The target is an ABC transporter-related protein from Pseudomonadota, possibly a single domain of it: MTTQPCALSVRDLTLAHRGRTALIGLNGRFEPGVATAVIGPNGAGKSSLLAALAGQLRPTAGQIERDPRSRIAYLPQQTAFDRSFPVSVHDLVAMGLWPRLGAWRRIDASHRALIDAALAQVGLADAARRPVAELSAGQWQRALFARLLLQDADVILLDEPFNAVDEQTTTDLLALLAQWVAQGRTVIAVLHDLAQVRRHFDQTLILSGQRCRAWGPTAEVLGTVEPSAAVAWLNPSAPWLQAA

The starting binder is a nanobody (VHH), numbered sequentially along its chain: QVQLVETGGGLVQAGGSLRLSCAASGRSISEFIVAWFRQAPGTEREFVALILWSDKTYYADSVKGRFVISRDNDKNMAYLQMNSLKSEDTAIYYCGALDDVNNLLFTSPEGYDYWGQGTQVTVSS

The two are predicted to dock like this:
């Protein structure tokens, strides 16, 4: 596997979604070999930022700069899926090769070995032939991460990847994320659990009011956030979030 | 960016066969997951069959064993061979295309970004 370092720079990045301002004037740089957490209240532009970095939302002003040869893998918030459909775990994970193979290439023995290795790496080797409908929520998330492994991207964008999954799965997937960082990949994740951010992310970007409030080393940035405000911003069960 | 045009529909007796074609233009059909859906009057579009970019195929239970989806990348065509047709198969058949690896709604119309205009299949008893 070959990765190339790929920084993402944003300059005066301004985003709108369905005619509503999502993010105004973001400036900064996401470095290779660094995990950056994006935190803030719902509606602060977090998912719009990831969608824009993935190329799925065109900026209304400013620009995103990166090596055009770099590959991006994007796991959006909560994937909708008809789990009753009889696709196997193996076939779901194999879709990760789709962006790399081009239109006329076929999956051969070396590609099947990559699929098997990715499944083993997330602890799903024994489940490869099972329909995805039989998977627990944790196993489902493991399968999605195996698919991300096969995309073999220089930049990995994760939108709330640990929401509603069990602790062991979260621990195992955070270890995988650490391996991506050690390999020099650029990792950006939207999270709501400050303990995860403190323990596993080198940099933190706080979005609030559609603007960057802080961006820098995690210990410094989280030292500026009052615990009660952070709970309100990051807890989807907060009364005003549930009333909305 | 990709345009899809279905052909091959018509009137057929129960037990008969039809072959539907979906012609793609603008982009190669090999770049997509391709699916057939159908819609009878008063119903929602329902999944019939799909073919992955890897040529693996999946079918709705109601058509399994009777219908075969295929494609020809050189001709930029996808096909639905429909055998042993029943009156319940009467519907407008639509070809859909999907090119986003993060879209896992293979069997729901909401997952597909590109559609043809549809072709009518009528099975008489």

All structures and binding changes described here are computed predictions, and none has been confirmed by measurement.

The first design makes the replacement L104N in CDR3, which is predicted to improve binding over the starting sequence. The leucine rests against the target's F81, whereas the asparagine lies against the target's W140 and hydrogen bonds to its R147. An amide can accept a bond from arginine while lying beside an aromatic ring, and that pairing seems to outweigh the loss of the leucine's contact, along with those from binder F47 to target F85 and binder V101 to target W98. With L104N carried forward, this becomes the parent sequence.

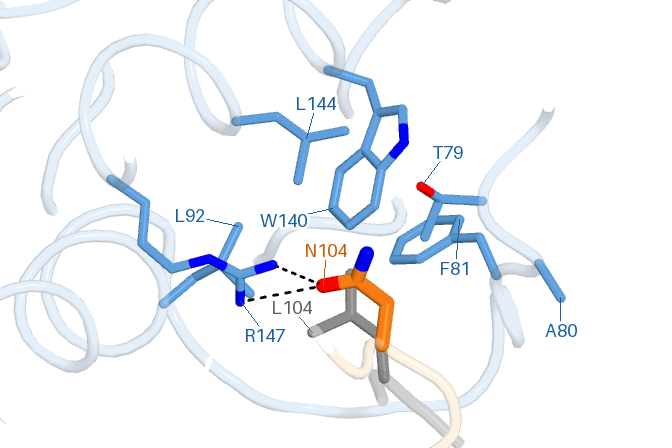
L104N, with the old side chain in gray, the new one in orange and target residues, including F81, W140 and R147, in blue. Each close-up shows one of several predicted models, with close polar atoms joined by dashes; the text follows the consensus of the predictions, so the two can differ.

Relative to the parent sequence, D100Y in CDR3 probably binds far worse. The aspartate only grazes the target's Q56. The tyrosine hydrogen bonds to the backbone of target M95 and G96 and also reaches W98, P99, R147 and Q151, but the pose shifts. Binder W53 picks up target A94 and I107, while V101 loses target M95 and its backbone bond to R147, and N102 loses its bond to the backbone of target Y74. I suspect the ring makes its contacts by displacing more valuable ones. The replacement is dropped.

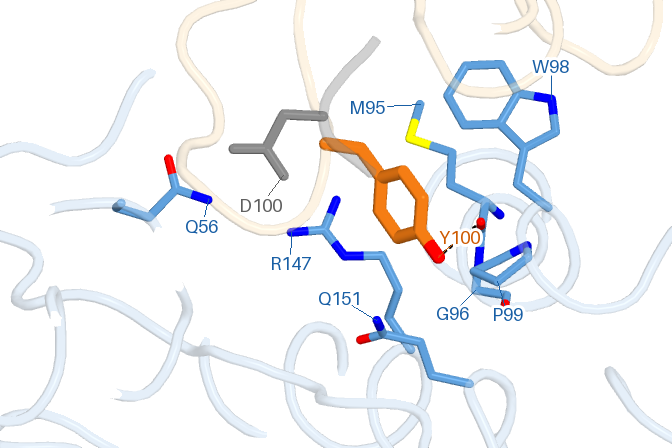
D100Y, with target residues including Q56, M95, G96, W98 and R147.

Predicted affinity following L105F, also in CDR3, is about unchanged. The leucine sits against the target's A80, which the phenylalanine merely brushes. The larger ring apparently finds nothing extra to grip, and the parent sequence keeps its leucine.

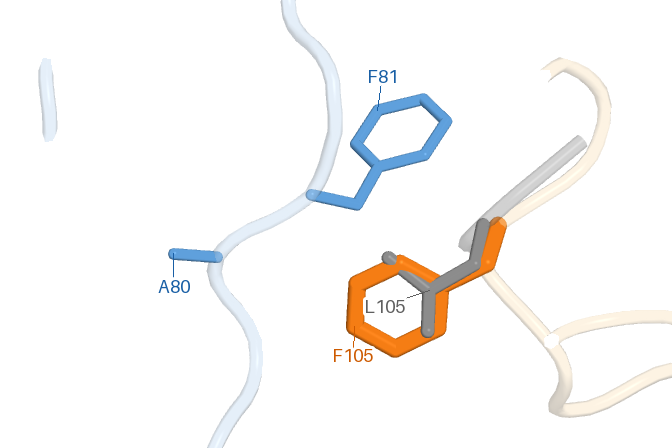
L105F beside target A80 and F81.

The next design tries V101P in CDR3, and modelled binding holds roughly steady. Proline gives up the valine's contact with target M95 but retains the one with P99 and the backbone hydrogen bond to R147. Since proline has no amide hydrogen, that bond presumably uses the carbonyl, which both residues can offer. V101 stays.

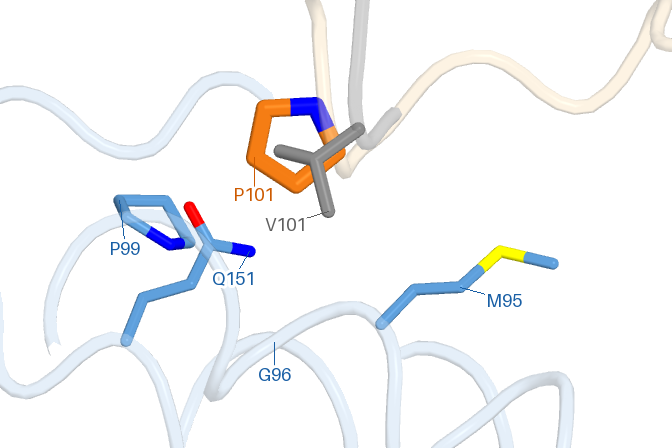
V101P, with target M95, G96, P99 and Q151.

With N104E and F106D together in CDR3, the binder is expected to bind far less tightly. In the parent sequence, N104 engages the target's W140 and R147, and F106 nestles among its F85, L92 and M95. The variant cannot be placed reliably, so there are no new contacts to interpret. Putting a carboxylate into that hydrophobic patch would plausibly be costly, but I cannot separate the effects of the two replacements. Neither is kept.

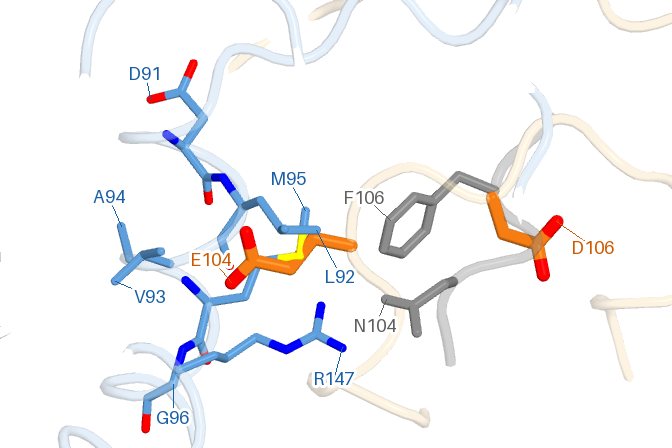
The N104E and F106D variant laid onto the earlier design's pose, with target residues including L92, M95 and R147.

For Y58L in CDR2, the predicted change is a decrease in binding. The tyrosine covers the target's P86, V87 and D91 and hydrogen bonds to D91, while leucine touches only F85 and P86. Binder T107 gains contact with target D82, but F106 loses target L92. A shorter, purely aliphatic side chain likely cannot span this loop and supply a polar partner for the aspartate. Y58 is retained.

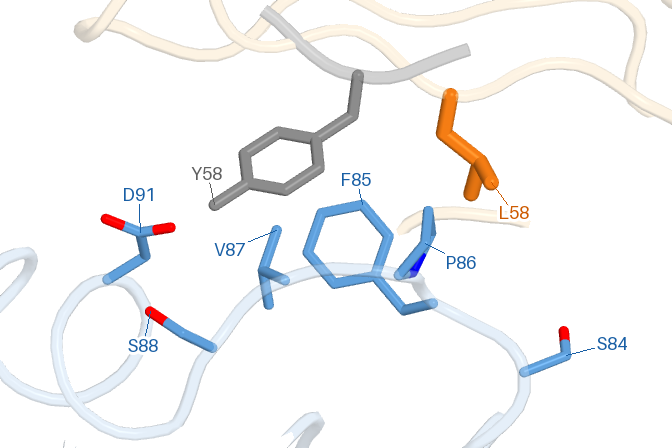
Y58L along the target stretch from S84 to S88, with D91.

Judged against the parent sequence, L50H in CDR2 confers diminished binding in the model. Both side chains lie against the target's F85, so the contacts do not explain the difference. Possibly the more polar imidazole is a poorer partner for a phenyl ring and costs more to bury. The leucine stays.

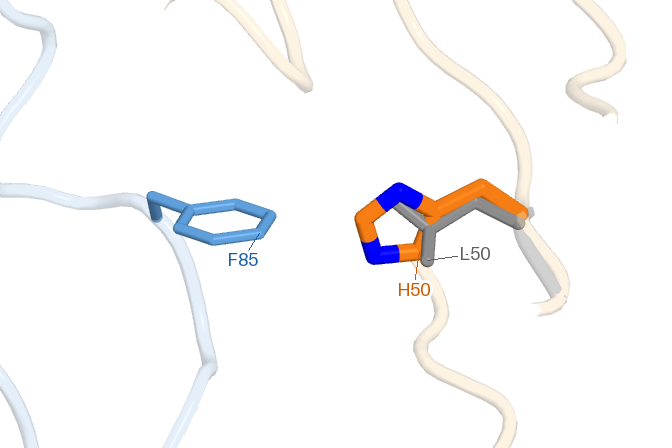
L50H next to target F85.

S30L, in CDR1, probably binds about the same as the parent sequence. The serine skims the target's W98, A103 and W104, and the leucine settles against A103. A small hydrophobic contact at what looks like the rim of the site seems to be worth little, and it is not carried forward.

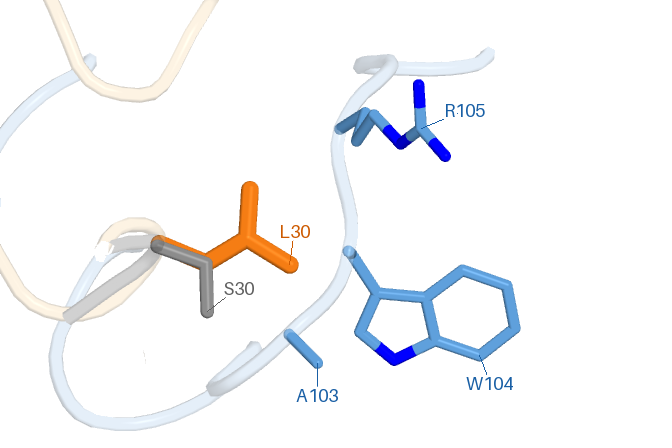
S30L near target A103, W104 and R105.

After E31A in CDR1 and K56S in CDR2, made together, computed affinity comes out higher. E31 is only loosely in touch with the target's W98 and A103, and the alanine still skirts W98. At position 56, the lysine's packing and salt bridge with target D91 give way to a serine hydrogen bond with the same residue. Binder S30 now meets target A103, and L52 meets D91. Shortening two long, charged side chains may let these loops sit closer, though neither replacement can be credited alone. Both enter the parent sequence.

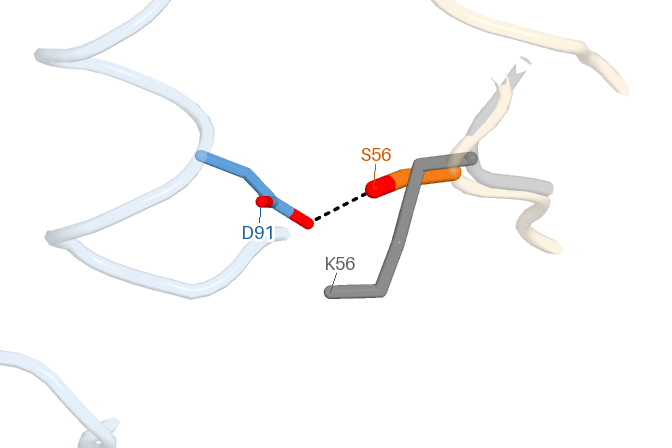
K56S beside target D91.

Another design tries T107S in CDR3, and predicted binding rises. Serine does what threonine does, hydrogen bonding to the target's D82 and lying against F85, while the neighboring binder F106 gains contact with target V87. The hydroxyl appears to be the useful part, and removing the methyl group may give the loop room to settle. T107S joins the parent sequence.

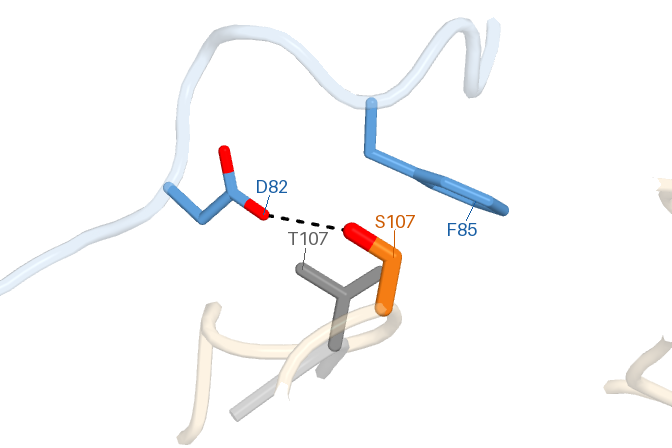
T107S with target D82 and F85.

With L52G in CDR2, the binder is expected to bind less tightly. The leucine leans on the target's D91, which glycine hardly reaches. There are gains elsewhere: binder W53 contacts D91, and S28 touches target W104 and forms a main-chain hydrogen bond with A103. These apparently do not make up for the missing side chain, and glycine may also loosen the loop. L52 remains.

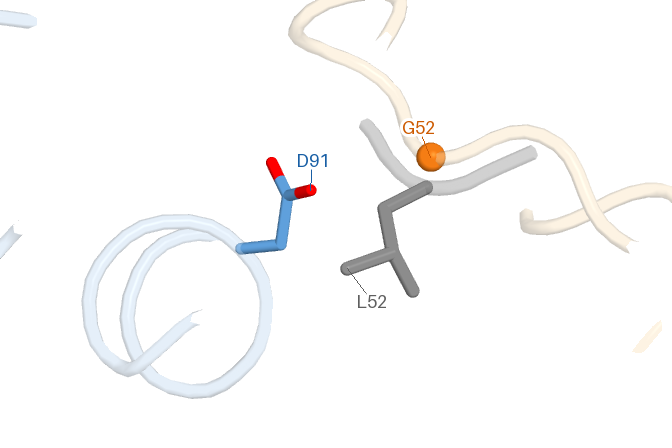
L52G near target D91, with the old binder laid onto the new pose.

For Y58W in CDR2 combined with V101P in CDR3, the prediction is a large decrease in binding. Tyrosine here covers the target's F85, P86, V87 and D91, hydrogen bonding to D91 and the backbone of S88, and tryptophan keeps only the contacts with F85 and P86. Proline retains target M95 and picks up W98, but loses R147, backbone bond included. Binder N102 also comes away from target Y74 and P76, and L105 from F81. V101P alone was about neutral, which casts suspicion on the bulky indole, but that was in an earlier parent sequence and the two may interact. Both are discarded.

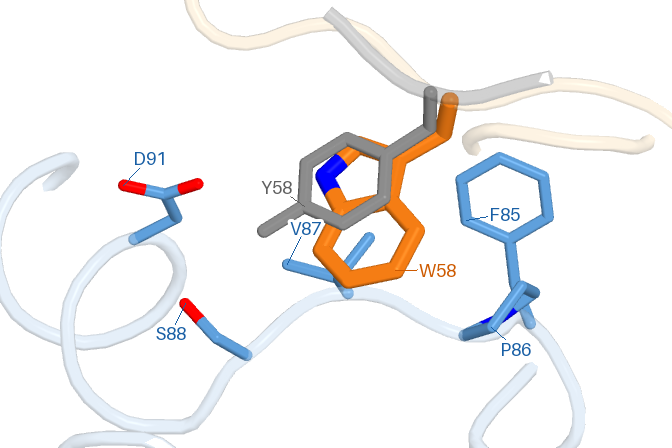
Y58W, with target F85, P86, V87, S88 and D91.

Compared with the parent sequence, W53P in CDR2 is predicted to weaken binding. The tryptophan lies across the target's M95 and W98, whereas proline reaches only W98. Binder N104 gains contact with target F81, apparently without compensating. A broad aromatic face likely suits this hydrophobic surface better than a small ring that also constrains the backbone, so W53 stays.

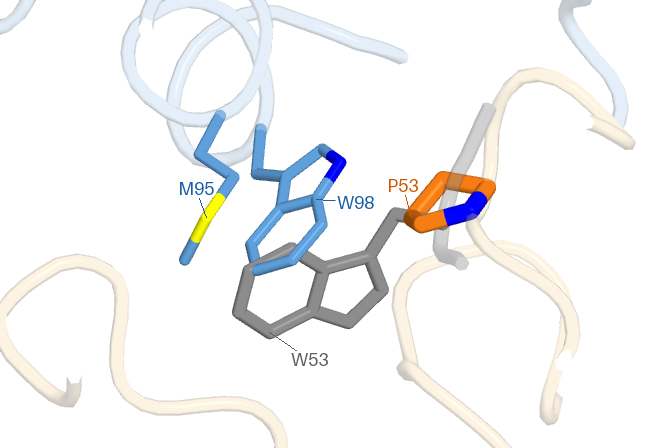
W53P against target M95 and W98.

N103D in CDR3 probably binds far worse than the parent sequence. The asparagine makes only glancing contact with the target's M95 and R147, while the aspartate forms a salt bridge with R147. However, binder V101 loses its backbone bond to that arginine, and N102 loses target Y74 and P76. Farther away, binder S28 gains target W104 and S54 bonds to D91, but R27 approaches the like-charged target R105. My reading is that the salt bridge competes for R147 and disturbs the loop around it. N103 is kept.

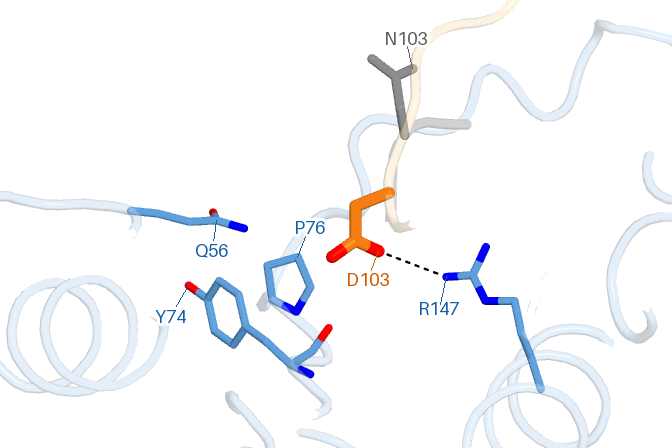
N103D, with target Q56, Y74, P76 and R147.

Predicted affinity following Y58H in CDR2 is much lower. Histidine still touches the target's P86 and V87 and hydrogen bonds to D91, but it loses the tyrosine's packing against F85 and D91 and bonds to the backbone of P86 instead of S88. Binder F47 slips from target F85 to P86 and S107 gains a bond to S84, while N102 loses P76 and L105 loses F81. A bond to D91 is evidently not enough. Taken with leucine and tryptophan, this suggests that the site suits tyrosine's particular reach, ring and hydroxyl together. The replacement is not adopted.

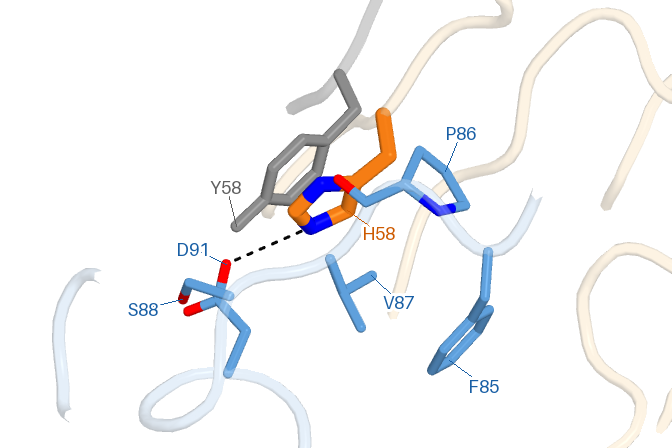
Y58H, with target F85, P86, V87, S88 and D91.

The best design overall carries E31A, K56S, L104N and T107S. It is predicted to bind far better than the starting nanobody, with moderate confidence in the modelled interface. Its sequence is: QVQLVETGGGLVQAGGSLRLSCAASGRSISAFIVAWFRQAPGTEREFVALILWSDSTYYADSVKGRFVISRDNDKNMAYLQMNSLKSEDTAIYYCGALDDVNNNLFSSPEGYDYWGQGTQVTVSS

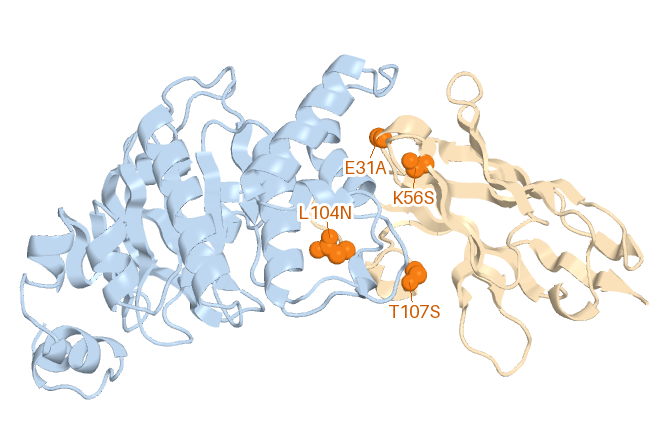
The whole final complex, with the target in pale blue, the binder in pale orange and the side chains that differ from the start as orange spheres.

For this target, the predictions favor hydrophobic coverage of F85, V87, L92, M95 and W98, surrounded by neutral hydrogen-bonding groups. The binder supplies that coverage through framework F47, leucine at 50, tryptophan at 53 and phenylalanine at 106, with L105 beside target A80 and F81. Around target D91, they favor tyrosine at 58 and leucine at 52, and serine at 56 does well when paired with alanine at 31. In CDR3 they favor asparagine at 104 for target W140 and R147, serine at 107 for D82, and an undisturbed V101 and N102, which bond to R147 and the backbone of Y74.

Extra bulk at 30 or 105 brings no predicted benefit. The predictions argue against tyrosine at 100, aspartate at 103, acidic residues at 104 and 106 together, histidine at 50, stripping down 52 or 53, and exchanging Y58. A new contact, even a salt bridge, is not expected to help when it costs CDR3 its existing hold on the target's R147 and Y74.